How can a small helical binder cover a greasy patch while accommodating the polar and charged groups around it? That is the problem at this site on a DUF930 domain-containing protein from Alphaproteobacteria, where methionines, leucines and valines lie among arginine, aspartate and glutamine.

Target sequence: MAPIPLSRPIVRGLTAPESVPDEAVSAVTADTGEMVEGTTPPAPSAEPDVATLELGPLRSAGRFYSKAMLNVPSMARAREMLETLPPEKRLAQTCSIEALGQIGNAGEGFAPDVVMAEAYARSEMTSTRLTASGAIFRSGERWYGLAFDCTLSDDLTSVTAFSYRLGTDVTDAVLARLSKT

Starting minibinder: MSKEEKIAEKAMKILEEIAEEVEKEKDPEKRKQNKRYEVFILLQSLKWLSGGSSESLRKKGLKLYNKLFKKYFSQ

This is the structural model for those sequences.
């Protein structure tokens, strides 16, 4: 069975996300990031899988949260780890933290604590931009659909643009995917 | 040991320290709430780094990832 839960791989940005989808060692350098369920390959079969997320209207951010969230003293070890990651992983991690901040401040009563950017489709990346079209987030022990588009400054320290869509509760589908791993 | 393997080992040690600090918190709900963003960031980092490491370190990293993810994010 092909890698269903997810997967994989969409073309990349300027730097390769480096998780290996499948094999093709040299061919994967560009784009892969996701390891929601391990390193199995890719082939997102599925725009239909993304439709399961029932994404709502576009929201554009008027302010950004990730820098403040990262700069509190209790996040010192997380900041240190971020600085040691390759640039494309720093981009992905900072954008995921921004997504947590945006969702928590969207006025929908969410208190999110996990974002999985590639749960239903691979993200697309440039050196400063991440587009996650098939993401999910967790709030209150339930999972919801998400898509987001995130741009950082050239030095990857600050979010400069962020937009997103919130989806419906997809907890049963997510738990079914997780049980297969 | 490669650079990626050294970083993954550091991430595992940091996560183990955070898990110990969280376990010292007597209130179960505060224990889960403490450090959750820090744990999320470090777990994601560990998953990405261990994918390029030796099979032994990858298995150790994945085991710790699954344990802590379940503890803090799966209820």
């Amino acid at each position: 069975m092909a890698p269903i839960p997810l997967s994989r791989p969409i073309v990349r940005g300027l730097t390769a996300p480096e998780s290996v989808p499948d094999e093709a060692v040299s061919a994967v350098t560009a784009d892969t990031g996701e390891m929601v369920e391990g390193t199995t390959p890719p082939a997102p079969s599925a725009e239909p899988d993304v439709a399961t997320l029932e994404l709502g209207p576009l929201r554009s951010a008027g302010r950004f949260y990730s820098k403040a969230m990262l700069n509190v003293p209790s996040m010192a070890r997380a900041r240190e780890m971020l600085e040691t990651l390759p640039p494309e992983k720093r981009l992905a991690q900072t954008c995921s933290i921004e997504a947590l901040g945006q969702i928590g401040n969207a006025g929908e009563g969410f208190a999110p604590d996990v974002v999985m950017a590639e749960a239903y489709a691979r993200s697309e990346m440039t050196s400063t931009r991440l587009t996650a079209s098939g993401a999910i987030f967790r709030s209150g022990e339930r999972w919801y659909g998400l898509a987001f588009d995130c741009t950082l400054s050239d030095d990857l320290t600050s979010v400069t643009a962020f937009s997103y869509r919130l989806g419906t509760d997809v907890t049963d589908a997510v738990l079914a995917r997780l049980s297969k791993t | 040991m490669s650079k990626e393997e050294k970083i993954a080992e550091k991430a595992m040690k940091i996560l183990e320290e955070i898990a110990e600090e969280v376990e010292k918190e007597k209130d179960p709900e505060k224990r889960k709430q403490n450090k959750r963003y820090e744990v999320f960031i470090l777990l994601q980092s560990l998953k990405w780094l261990s994918g390029g490491s030796s099979e032994s370190l990858r298995k150790k990293g994945l085991k710790l990832y699954n344990k802590l993810f379940k503890k803090y994010f799966s209820q």

Every structure and outcome here is computed, with nothing measured in a lab.

Initially, binder helix 3 lies across the patch, helix 1 forms salt bridges with target R77 and E80, and helix 4 reaches target V114 and R138. Each candidate changes binder residues in the working design, the best so far.

## Candidate 1

Problem: What happens when S45->Q lengthens a polar side chain in helix 3?

Solution: Predicted binding improves greatly, and this becomes the working design. Serine rests against target M81 and L85; glutamine meets M81 and Q93 and hydrogen-bonds to the backbone of A78. Its longer reach probably lets it anchor the helix. The pose also shifts, and binder Q44 gains a hydrogen bond to target Q93.

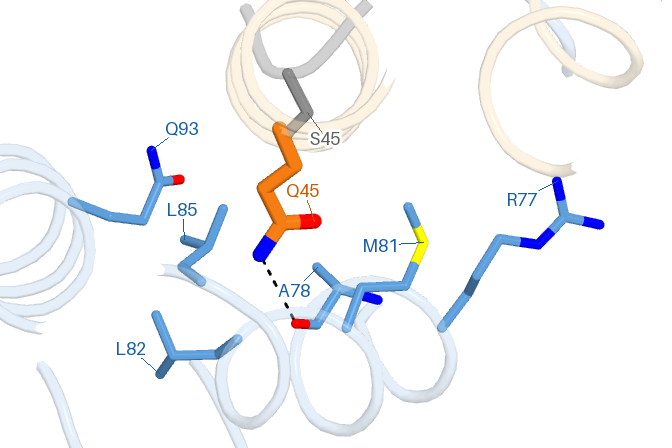
S45->Q near target A78, M81, L85 and Q93, with the old side chain gray, the new one orange and target residues blue. The close-ups each come from a single predicted structure, whose polar contacts are dashed; the text follows the consensus of the predictions, so the two can differ.

## Candidate 2

Problem: How does the smaller aromatic side chain of W48->Y fare in helix 3?

Solution: It underperforms in silico, so tryptophan stays. Tryptophan covers target L85, K89 and Q93, whereas tyrosine keeps only K89, suggesting a loss of buried surface in this setting.

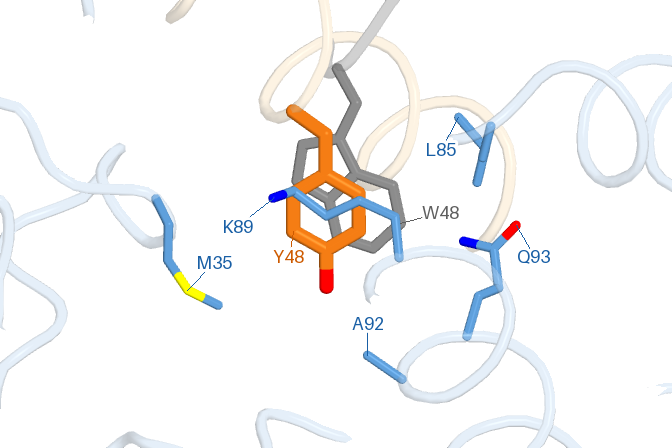
W48->Y near target L85, K89 and Q93.

## Candidate 3

Problem: What do L68->Y, F69->Y and F73->K do together in helix 4?

Solution: They are predicted to diminish binding sharply and are dropped. Position 69 trades packing against target V114, M116 and W143 for glancing contact with M116 and L178. Position 73 keeps its backbone hydrogen bond to target R138 but stops packing against D113, V114 and R138. Position 68 has no stable contact either way. Lost phenylalanine packing is a plausible cause, though no change is isolated.

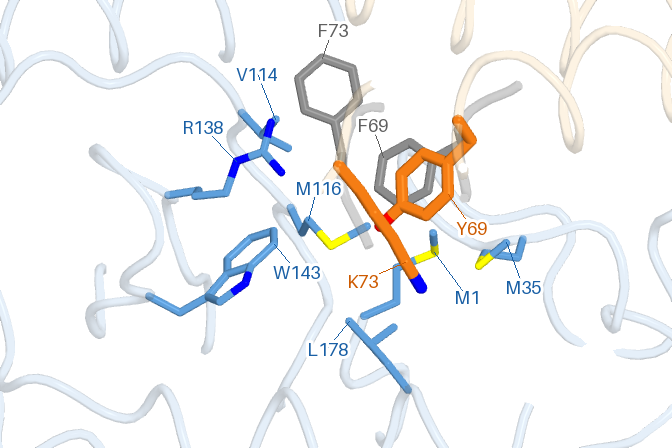
F69->Y and F73->K near target V114, M116, R138 and W143.

## Candidate 4

Problem: What follows from I7->L and I18->L in helix 1, with L62->E in helix 4?

Solution: This candidate outperforms the working design in silico, and all three changes carry forward. Binder L7 settles against target M81 and T84, where isoleucine only grazes T84, perhaps because leucine branches farther from the backbone. Binder L18 now brushes target R77, while position 62 remains off the interface. The credit cannot be divided among them.

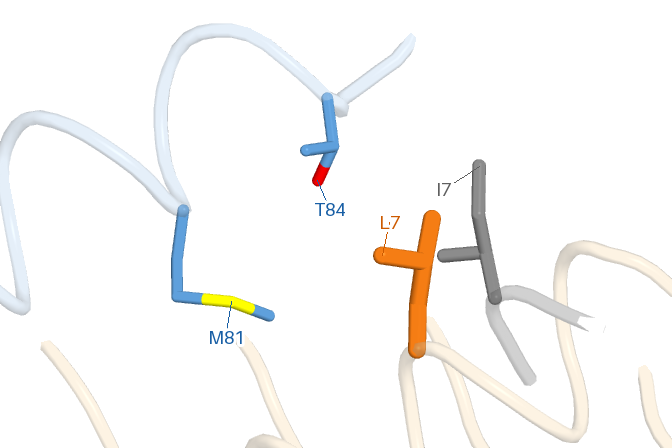
I7->L near target M81 and T84.

## Candidate 5

Problem: Y37->K swaps a ring in helix 3 for a flexible, charged chain. What is the effect?

Solution: Binding is less likely, by the model, and the change is set aside. Lysine retains tyrosine's contacts with target L100 and D113 but loses M69 and M75. A slender chain may cover these methionines less well than a ring.

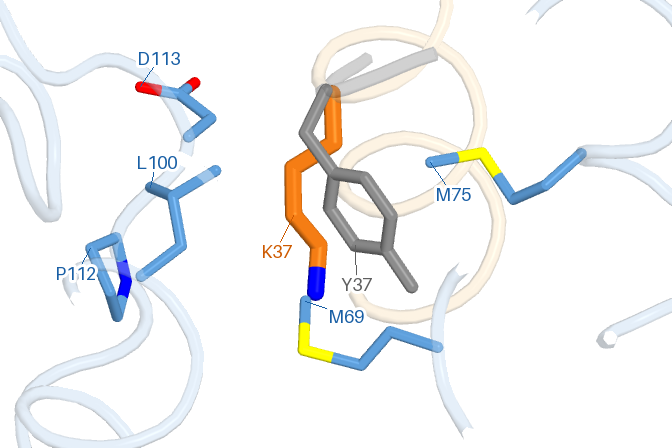
Y37->K near target M69, M75, L100 and D113.

## Candidate 6

Problem: Does the negative charge from N66->D in helix 4 matter?

Solution: Predicted binding is essentially unchanged, and asparagine stays. It only skims target V20, and aspartate has no lasting contact, so little seems to be at stake.

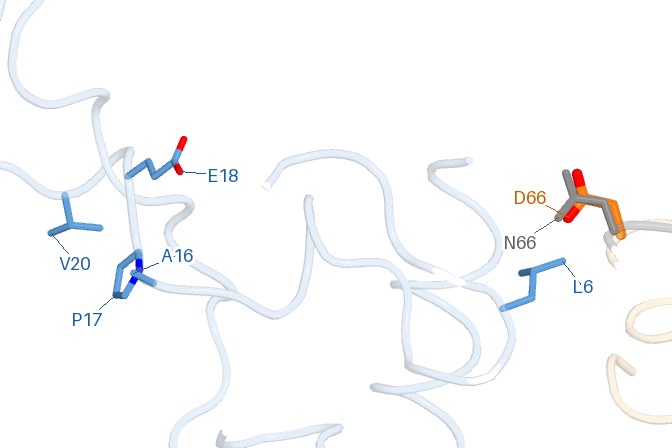
N66->D with target P17, E18 and V20.

## Candidate 7

Problem: What if Y37->K and W48->Y are combined with E16->L in helix 1 and S74->L in the binder's tail?

Solution: The set is predicted to boost binding and becomes the working design. Binder L74 lies against target L178, which serine only brushes. Binder K37 now retains target M69, though not M75, while binder Y48 holds target L85 and K89 but gives up A92 and Q93. Position 16 stays out of contact.

Two changes that underperform alone are thus acceptable in combination. The tail's new hydrophobic contact or the shifted pose may compensate, but neither is tested separately.

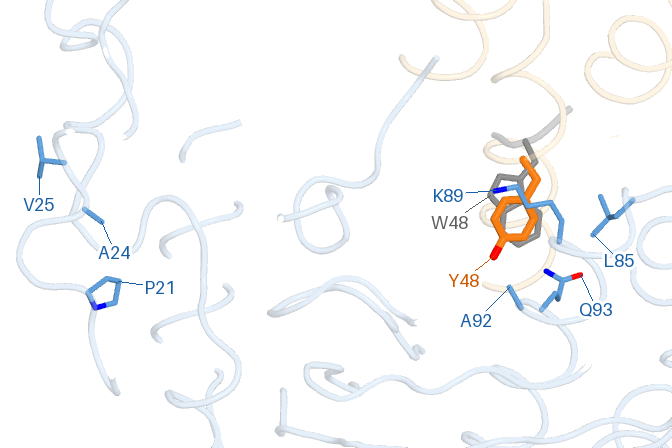
W48->Y near target L85, K89, A92 and Q93.

## Candidate 8

Problem: How does E9->I, which removes a charge from helix 1, affect the design?

Solution: The model finds binding less likely, so glutamate remains. Neither residue touches the target steadily. As the pose shifts, binder E38 exchanges a hydrogen bond to target S74 for a salt bridge to R77, and binder R36 pairs with target D113. These contacts do not explain the decline.

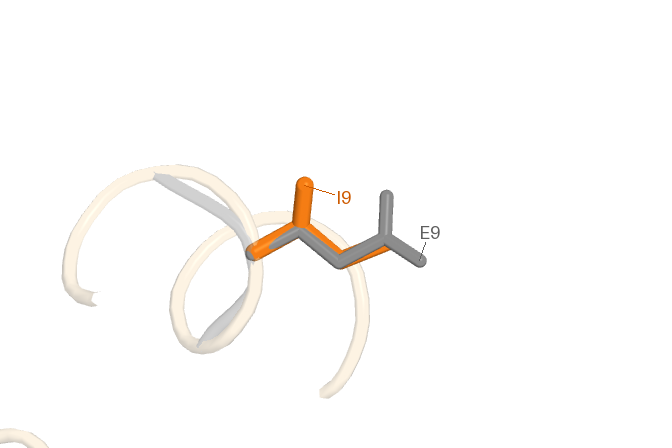
E9->I with the old binder laid onto the new pose and no target residue close enough to draw.

## Candidate 9

Problem: Suppose E9->I comes with N34->R in a loop and G51->E in helix 3. What then?

Solution: The trio underperforms in silico and is discarded. None of the original residues has a steady target contact. Binder E51 now just reaches target K89, while binder R34 puts positive charge near target R77. Repulsion may contribute, although E9->I is already unfavorable alone.

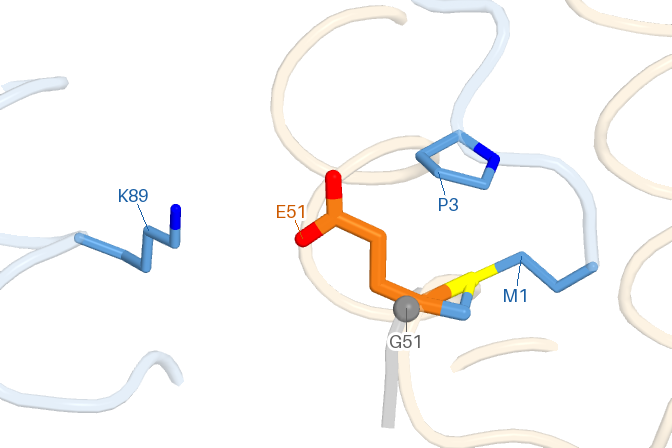
G51->E with target M1, P3 and K89.

## Candidate 10

Problem: What comes of F40->M and Y48->F in helix 3, plus E62->L and F69->Y in helix 4?

Solution: Predicted binding falls steeply, and none is kept. Position 40 retains target L100 but exchanges V114 and V115 for P112. Position 69 leaves target V114, M116 and W143 for D113 and E141, hydrogen-bonding to the latter. Binder F48 adds target Q93, and position 62 still has no partner. As in candidate 3, leaving the hydrophobic surface around target V114 may be the cost.

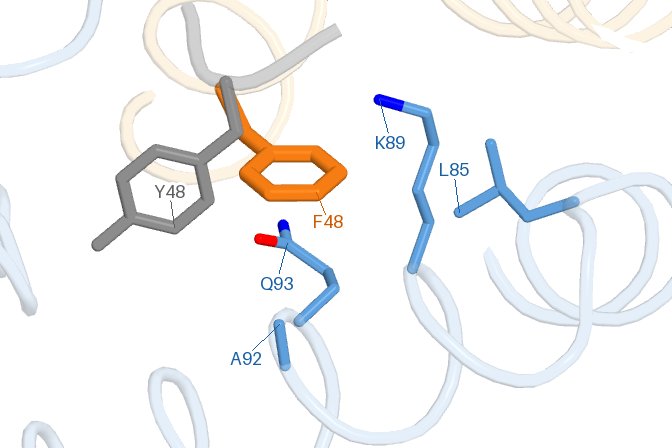
Y48->F near target L85, K89 and Q93, with the old binder laid onto the new pose.

## Candidate 11

Problem: What does L68->K in helix 4 do alone?

Solution: It makes binding far less likely, by the model, so leucine stays. Binder L68 has no steady target contact, yet with lysine the binder cannot be placed reliably. Leucine may support the binder's own fold, where a charge would be hard to bury.

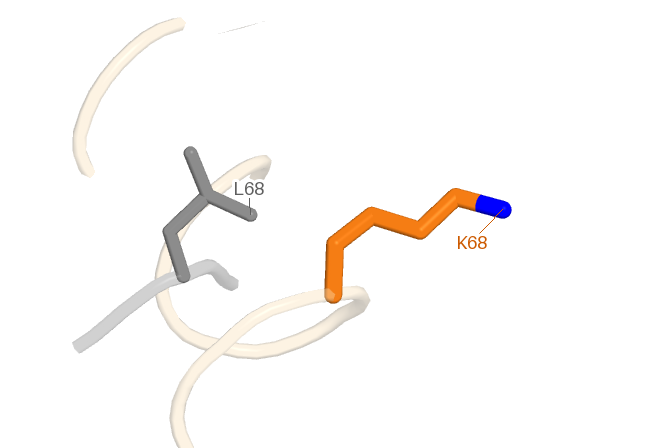
L68->K laid onto the working design's pose, with no target residue close enough to draw.

## Candidate 12

Problem: How do E4->R, L42->S, R58->K and L74->D, spread from helix 1 to the tail, fare?

Solution: They underperform badly in silico and are rejected. No dependable pose emerges, so the new contacts are unknown. In the working design, binder L42 meets target A78 and binder L74 meets target L178, while the other two lack partners. Polar replacements could spoil both hydrophobic contacts.

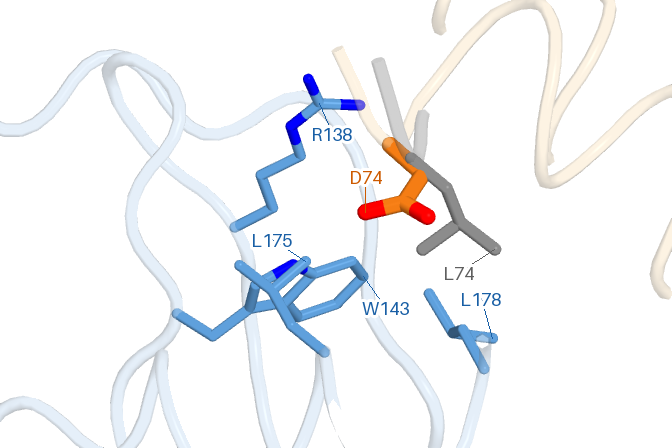
L74->D with target R138, W143, L175 and L178.

## Candidate 13

Problem: What results from E4->Q and E17->D in helix 1, with R58->K and F73->V in helix 4?

Solution: A large loss of binding is predicted, and the working design stands. Position 17 loses its salt bridge to target R77, probably because aspartate is shorter. At position 73, valine keeps target V114 and the backbone bond to R138 and gains W143, but no longer packs against D113 or R138. Positions 4 and 58 remain uninvolved. Either shortened contact residue could contribute.

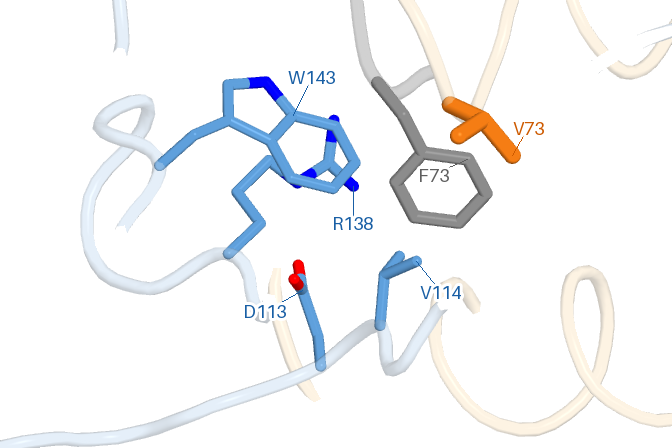
F73->V near target D113, V114, R138 and W143.

## Candidate 14

Problem: What about L7->E in helix 1, E38->L and L49->Y in helix 3, and E62->N in helix 4?

Solution: Modelled binding is much weaker, and the set is dropped. The complex is too uncertain to read, leaving only the old contacts as clues. Binder L7 rests on target T84, binder L49 on target L85, and binder E38 touches target M75 and hydrogen-bonds to S74. Leucine's side chain cannot make that bond, and added charge or bulk may disturb the packing. Binder E62 has no target contact to lose.

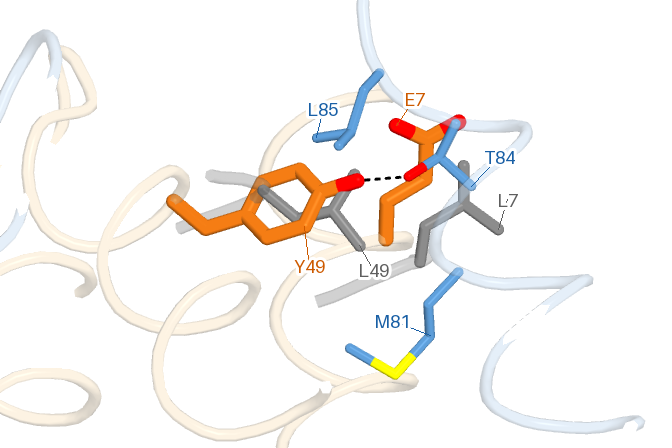
L49->Y and L7->E with target M81, T84 and L85.

## Candidate 15

Problem: How does L68->K behave alongside E9->I and L15->V in helix 1?

Solution: The candidate falls far behind in silico and is not adopted. None of the replaced residues contacts the target steadily, and the model settles on no trustworthy arrangement. This echoes L68->K alone and may again reflect disturbed packing within the binder.

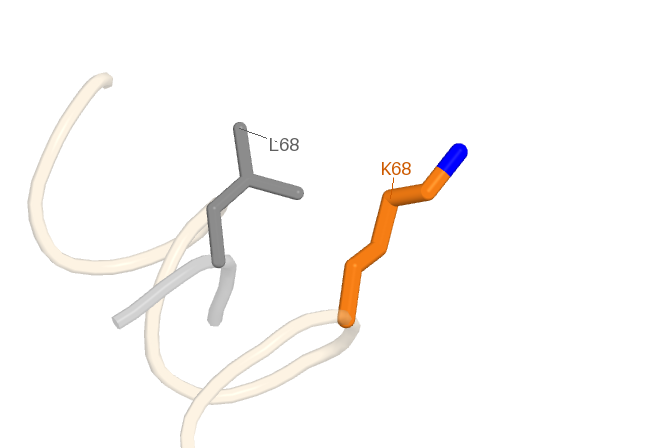
L68->K overlaid on the working design's pose, with no target residue near enough to show.

## What the target wants

Candidate 7 is the best overall, with predicted binding far better than the start and a confidently modelled interface. It carries I7->L, E16->L, I18->L, Y37->K, S45->Q, W48->Y, L62->E and S74->L.

Final minibinder: MSKEEKLAEKAMKILLELAEEVEKEKDPEKRKQNKRKEVFILLQQLKYLSGGSSESLRKKGEKLYNKLFKKYFLQ

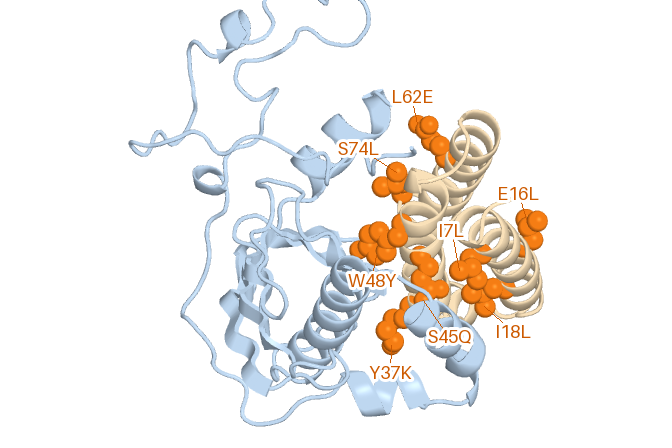
The final complex, with the target pale blue, the binder pale orange and changed side chains as orange spheres.

The predictions favor glutamine at binder position 45, the only change with an isolated gain, hydrogen-bonding to the target's A78 backbone and, like binder Q44, to target Q93. Around it, hydrophobic binder residues F40, I41, L42 and L49 cover the patch. The favored design also sets phenylalanines at 69 and 73 against target V114, leucines at 7 and 74 against target T84 and L178, and glutamates at 17 and 21 against target R77, with binder E38 bonding to target S74. Binder positions 37 and 48 depend on context: lysine and tyrosine come out ahead only as part of a combination.

The predictions argue against lysine at binder position 68 and isoleucine at 9, although both positions lie off the interface. More tentatively, because the evidence comes from grouped changes, they discourage replacing the interface phenylalanines, shortening binder E17, making hydrophobic contact residues polar, or adding positive charge near target R77.